# Designing a minibinder against sporulation protein F

The target is stage 0 sporulation protein F, a two-component response regulator from Bacillota.

Target sequence: MSEKVLIVDDQFGIRVLLKEVFEKDGYETYDASNGKLALELIEEKQPDLILLDMKIPGMDGLEILREIRNRDLNVNVIMMTAYGELEMINEAKKLGAIAHFAKPFDIDEVRRKIRTFFDS

Starting binder: SVAEKALAKAARKFKKVLGMENKGIVDKHIELFREALEALSEKALERALRLFQDAVSKIEGVSEKKKSRAYQIMGDAANAVHDEIQSQ

Folding the sequences together gives this model.
Amino acid sequence: MSEKVLIVDDQFGIRVLLKEVFEKDGYETYDASNGKLALELIEEKQPDLILLDMKIPGMDGLEILREIRNRDLNVNVIMMTAYGELEMINEAKKLGAIAHFAKPFDIDEVRRKIRTFFDS
Amino acid sequence: SVAEKALAKAARKFKKVLGMENKGIVDKHIELFREALEALSEKALERALRLFQDAVSKIEGVSEKKKSRAYQIMGDAANAVHDEIQSQ
Repeated sequence: MSEKVLIVDDQFGIRVLLKEVFEKDGYETYDASNGKLALELIEEKQPDLILLDMKIPGMDGLEILREIRNRDLNVNVIMMTAYGELEMINEAKKLGAIAHFAKPFDIDEVRRKIRTFFDS
Repeated sequence: SVAEKALAKAARKFKKVLGMENKGIVDKHIELFREALEALSEKALERALRLFQDAVSKIEGVSEKKKSRAYQIMGDAANAVHDEIQSQ
């Protein structure tokens, strides 16, 4: 019934903030601080959309996205990047990421993009 | 400390974004962040952040754009406090 969003970001404040914002918008929202937790939640909860930070210590965002595809997990991924990194963005696109946001991002823009995705 | 400097910086930014009429809300929640730091408690910090976000969401007379900016400021402050808690 409810639309499911997973937030993957190692930064505590951003995870908690986005989770609260999306829950108030009516999404069933999960968060993970690292790739191992993210992959477990993807398999367990089967989110419709993942917001995935590019720079995560250990298993970075591209490695996580690659593992999602290697496991044939059918999920939609939007990348969050700290800077406009063309090569990393292009690699994420090759791995099937559907969009990206640059940090620092406008939270209202993120909310609108997520709504547009689910309404489409 | 780094976290205390980050909290002071955040307080100044909130004045610009939310206006002086909301100073009480800001001061209350900055103090909750400080209490979480003193307690070295991630759970207390999470609660403080959720309470602050909820309080800001209910402010009348402040645009959604300004509220979004405030959420970003509080997230950055929470990151700094969290990093210091984790370093202990």

All structures and binding effects described here are computed predictions, not measurements.

## The loop around target F105 and the neighbouring helices

Round 1 makes the binder edit Q72F in helix 4, where the glutamine hydrogen-bonds to the backbone of target F105 and touches I107. The variant outperforms the start in silico and becomes the reference, the design that further edits build on and are compared with. F72 rests against target I14, K103, P104 and F105, suggesting that burying a ring here is worth more than the hydrogen bond.

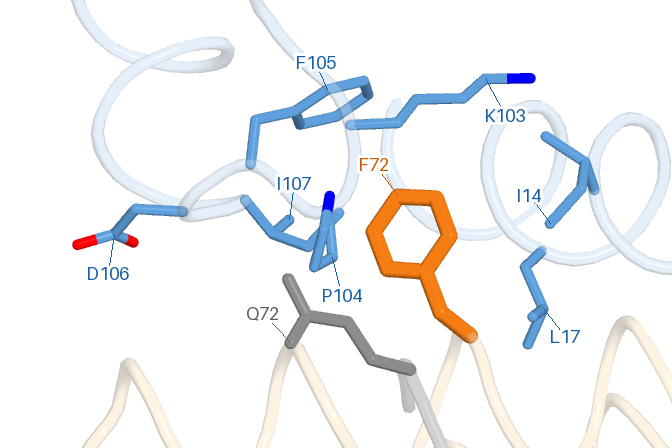
Q72F beside target I14 and K103 to I107, with the old side chain gray, the new one orange and target residues blue. Each close-up shows one of several predicted models, with close polar atoms joined by dashes; some don't hold up in repeat predictions, and the text doesn't count them.

Round 2 combines L49R, E64D and Y71R. Binder L49 covers target G13 and V16, E64 sits near the like-charged target D108, and Y71 touches target L17 and I107. This set underperforms badly in silico and is dropped. No reliable bound arrangement emerges. Putting arginines on a nonpolar surface is a plausible cause, though no edit is isolated.

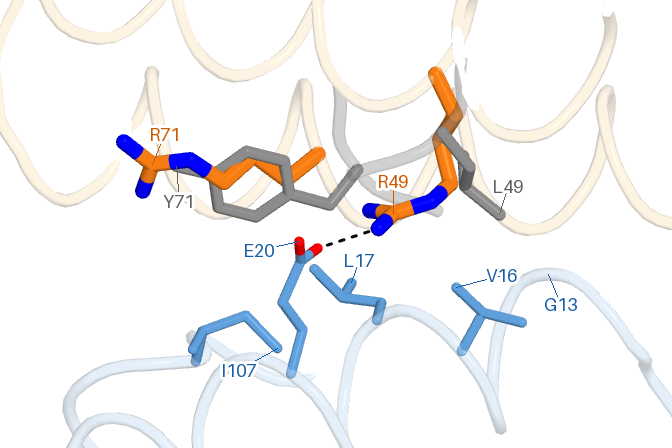
L49R and Y71R with target G13, V16, L17 and I107.

Round 3 pairs D54R with E64S. Binder D54 forms a salt bridge with target K24, while E64 faces target D108. The pair outperforms the reference in silico, and both edits are kept. R54 bridges to target E20, despite lying near K24, and S64 hydrogen-bonds to target D106 and D108. Trading repulsion for hydrogen bonds probably helps, but either edit could be responsible.

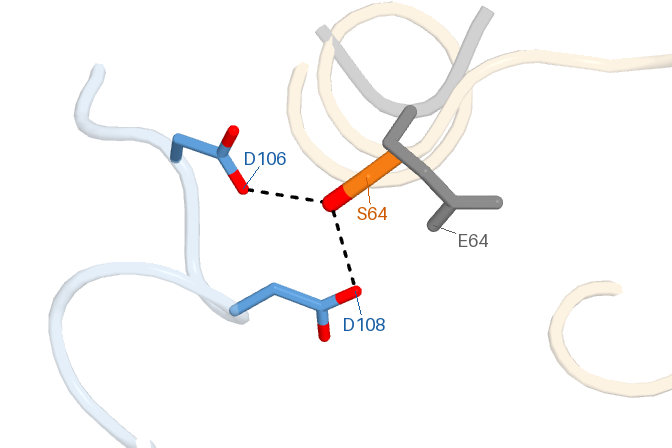
E64S beside target D106 and D108.

Round 4 tries F72D, replacing the ring that lies on target I14 and K103 to F105. In silico, it underperforms by a wide margin, so F72 stays. The aspartate only grazes target P104 and is probably too short and too charged for this largely nonpolar site.

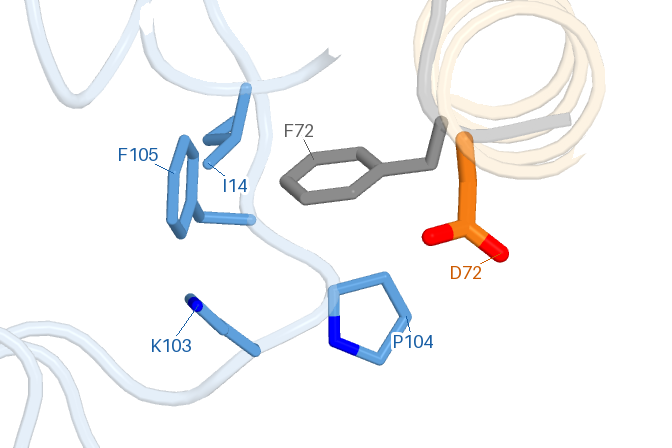
F72D with target I14, K103, P104 and F105.

## The target helix from F12 to K24

Round 5 makes L49W and R50D in helix 3. Binder L49 touches target G13, V16 and L17, and R50 forms salt bridges with target E20 and E23. The variant strongly underperforms in silico and is set aside. W49 keeps the leucine's partners and adds a hydrogen bond to the target G13 backbone, while D50 puts negative charge beside target E20. Charge reversal is a likely cost, although tryptophan's bulk may also matter.

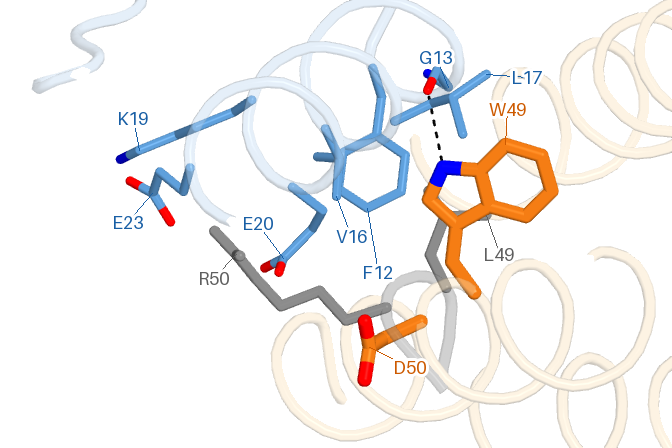
L49W and R50D along target G13, V16, L17, E20 and E23.

Round 6 tests R54Y, at an arginine that pairs with target E20 but lies close to the positive K24. Tyrosine outperforms arginine in silico and enters the reference. Y54 merely brushes target K24; elsewhere, binder A78 reaches target F12, while binder L49 and Q53 lose some contacts. Relief of repulsion may contribute, but the contacts do not clearly explain the gain.

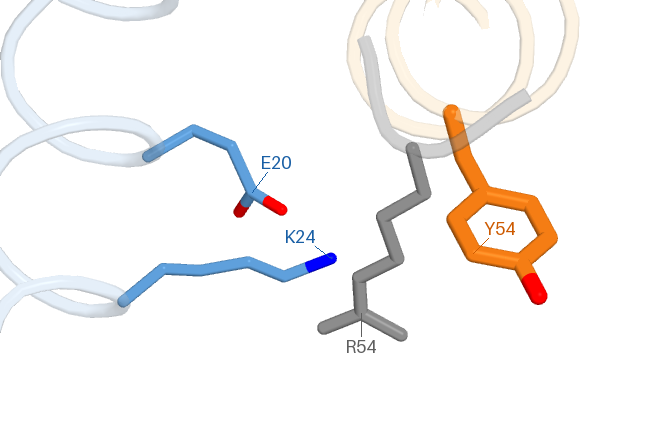
R54Y near target E20 and K24.

Round 7 introduces H82E where the histidine leans on target F12. The result underperforms heavily in silico, and H82 is retained. E82 still touches F12, so the likely problem is chemical: a carboxylate is a poorer partner than a histidine ring for a nonpolar aromatic side chain.

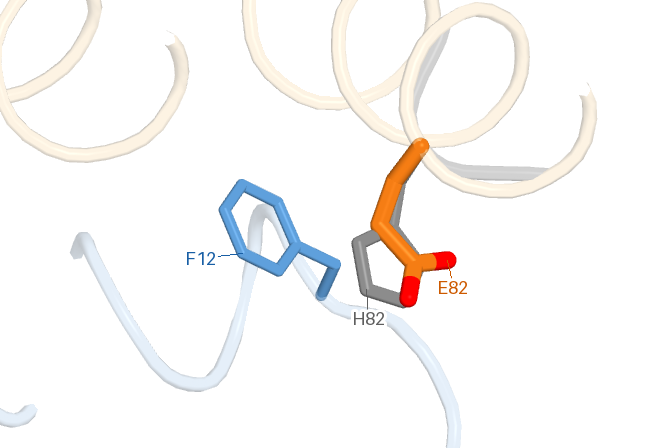
H82E beside target F12.

In round 8, Y71V replaces the tyrosine spanning target L17 and I107. Valine greatly underperforms in silico and is not kept. It reaches both partners, but packing is lost between binder S64 and target D108, and between binder A78 and target F12. A short, β-branched residue may shift the fit or destabilize helix 4.

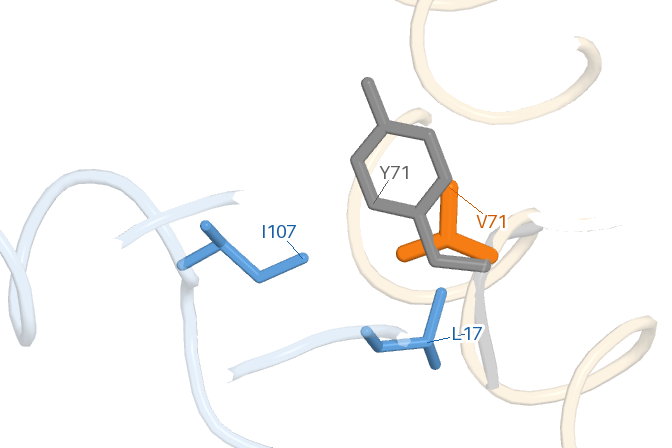
Y71V with target L17 and I107.

Round 9 makes L49F, at a leucine now touching target G13 and V16. It performs on a par with the reference in silico, so L49 stays. The ring also reaches target L17, and binder Q53 gains contacts with target L17 and E20. There seems to be room for phenylalanine, but extra contacts need not strengthen predicted binding.

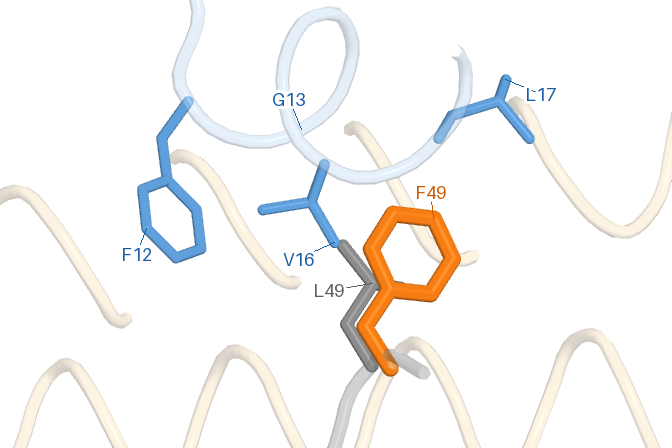
L49F over target F12, G13, V16 and L17.

## Binder helix 4 and target D106 to D108

Round 10 combines S64A, S68V and N79Y. All three old residues make hydrogen bonds: S64 to target D106 and D108, S68 to the target I107 backbone, and N79 to the backbone of target F12 and G13. The combination underperforms severely in silico and is discarded. The binder has no dependable placement on the target. Lost hydrogen bonds and added bulk are both plausible causes, and the edits cannot be separated.

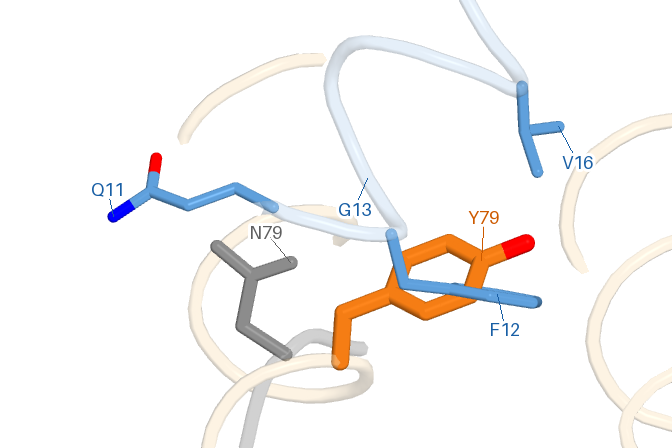
N79Y near target Q11, F12, G13 and V16, with the variant overlaid on the reference's pose.

Round 11 changes only the serine between target D106 and D108, with S64H. In silico this underperforms sharply, leaving S64 in place. Histidine bonds to target D108 but not D106, and binder R50 loses its salt bridge with target E23. A small hydroxyl group appears to suit the paired aspartates better than a ring does.

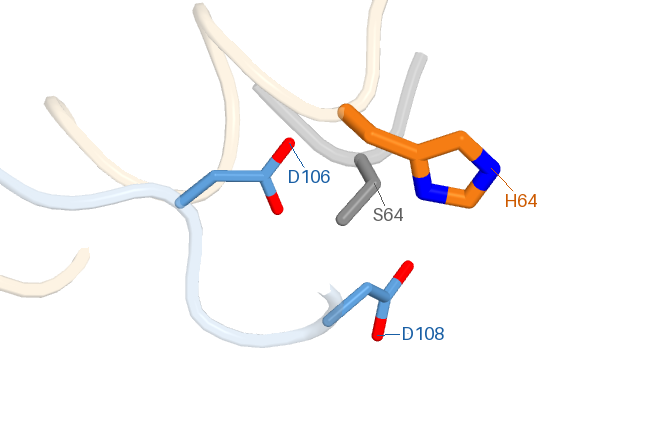
S64H beside target D106 and D108.

Round 12 applies S68F to the serine bonded to the target I107 backbone. The variant underperforms by a large margin in silico and is rejected. Its bound position cannot be predicted with confidence. Phenylalanine cannot supply the serine's hydrogen bond and probably crowds a place where the two chains come close.

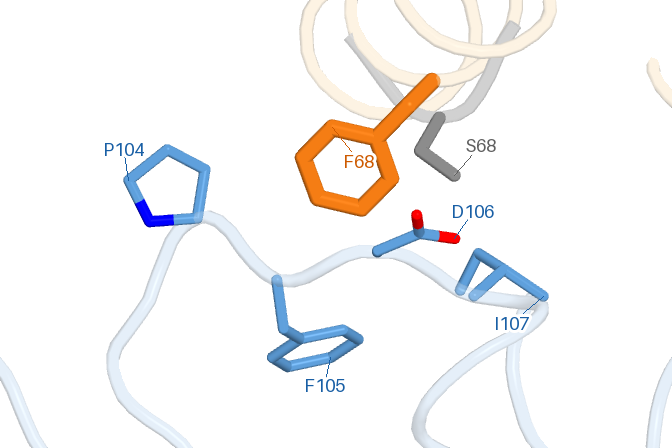
S68F with target P104, F105, D106 and I107.

## Around target L17 and F12, and the binder's periphery

Round 13 brings together L49F, Q53I and Y54R. Binder L49 touches target G13 and V16, Q53 touches target L17, and Y54 skims target K24. Together they outperform the reference in silico, and all three are carried forward. F49 extends to target L17, I53 lies on target L17 and E20, and R54 restores the salt bridge to E20. Fuller nonpolar cover of L17 may explain the gain. However, L49F alone is neutral in round 9, round 6 favors tyrosine at 54, and Q53I is not tested alone, so the credit belongs to the combination.

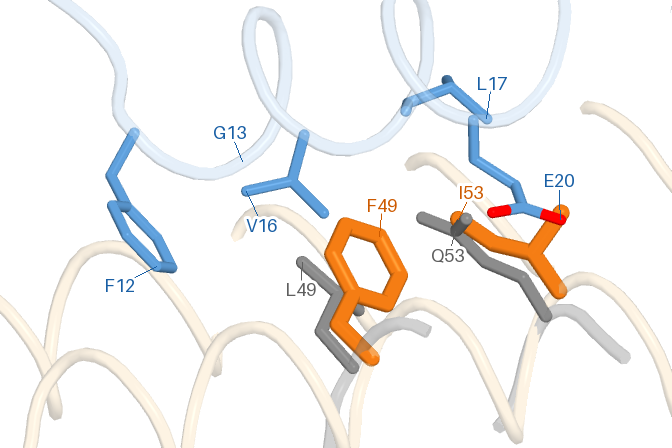
L49F and Q53I along target G13, V16, L17 and E20.

Round 14 tests Y71Q, again at the tyrosine touching target L17 and I107. The variant roughly matches the reference in silico, and Y71 stays. Q71 touches only L17, while binder I53, F72 and N79 gain contacts with target V16, L17 and Q11, respectively. The ring thus seems dispensable, and glutamine's length or greater helix propensity may distinguish it from valine.

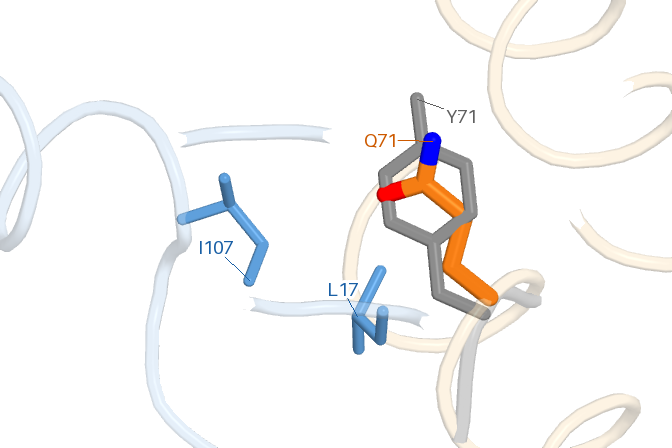
Y71Q with target L17 and I107.

Round 15 makes L45F and H82F, at two binder residues that flank target F12. The pair underperforms markedly in silico, and neither edit is kept. Both new rings touch F12, but binder E42 no longer does. The site may be overcrowded, though which edit matters is unresolved.

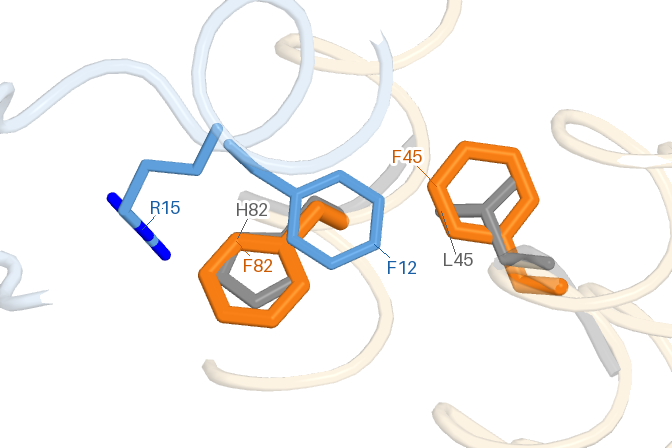
H82F and L45F near target F12 and R15.

Round 16 combines L45Q, I53L and Y71K. Binder L45 touches target F12, I53 touches target L17 and E20, and Y71 touches target L17 and I107. The set underperforms in silico and is not adopted. Each new residue keeps its predecessor's partners, so the contacts explain little. Polar groups at 45 and 71 may be costly to bury, although glutamine is tolerated at 71.

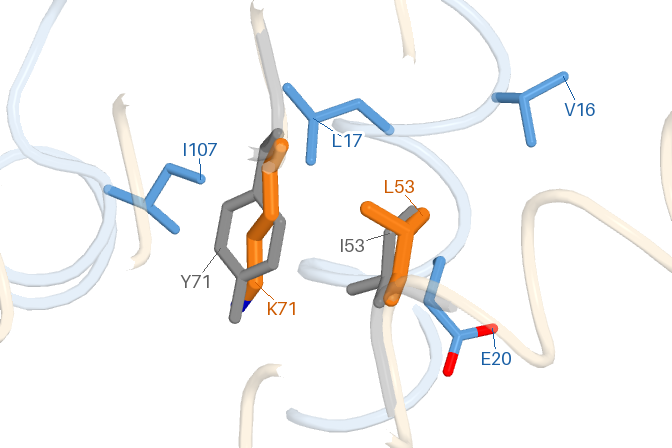
I53L and Y71K with target V16, L17, E20 and I107.

Round 17 makes K5R and K13R in binder helix 1 and Q86M in helix 4, at positions with no persistent target contact. In silico the variant is about level with the reference, which stands. The new residues also make no lasting contact, which probably explains the lack of effect.

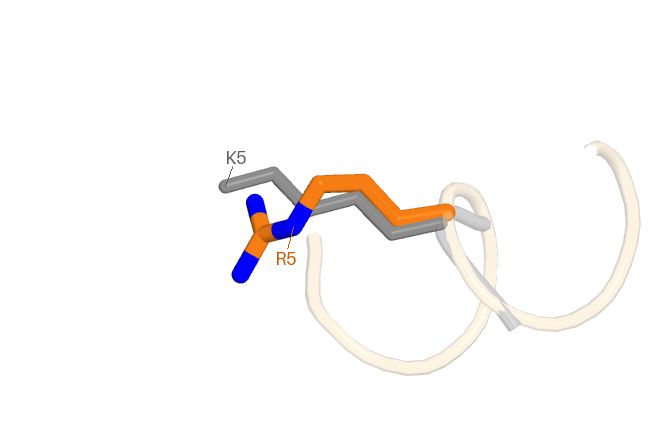
K5R, with no target residue near enough to draw.

## What the target wants from a binder

The best design overall is the reference from round 13. It carries L49F, Q53I, D54R, E64S and Q72F, far outperforms the start in silico, and has a confidently predicted interface.

Final binder: SVAEKALAKAARKFKKVLGMENKGIVDKHIELFREALEALSEKALERAFRLFIRAVSKIEGVSSKKKSRAYFIMGDAANAVHDEIQSQ

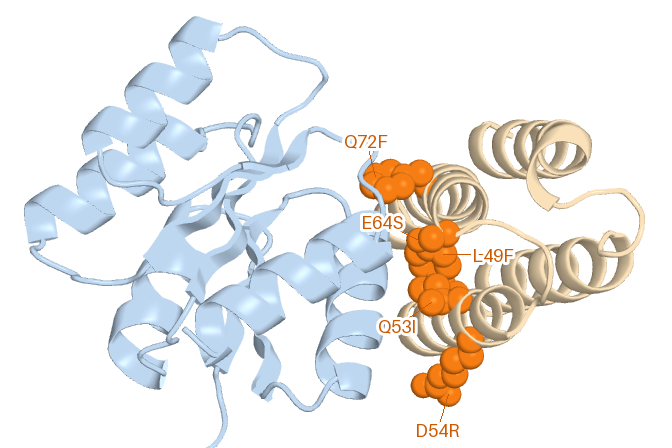
The final complex, with the target pale blue, the binder pale orange and side chains that differ from the start as orange spheres.

The predictions favor a nonpolar centre. The clearest case is phenylalanine at binder position 72, against target I14 and K103 to F105. Leucine or phenylalanine suits position 49, over target G13 and V16, and isoleucine at 53 covers target L17 in the best combination. Position 71 accepts tyrosine or glutamine. Around target F12, the favored binder residues remain L45 and H82.

Around that centre, the predictions favor compact hydrogen-bonding residues: S64 for target D106 and D108, S68 for the target I107 backbone and, on less direct evidence, N79 for the backbone of target F12 and G13. Binder R50 complements target E20 and E23, while the choice between arginine and tyrosine at 54 may depend on its neighbours.

For predicted binding, the things to avoid are acids at 72 or 82, bulky rings at 64 or 68, and valine at 71. Arginine at 49, an acid at 50, positive charge at 71 and paired phenylalanines at 45 and 82 also look unfavorable, though they appear only in combined edits.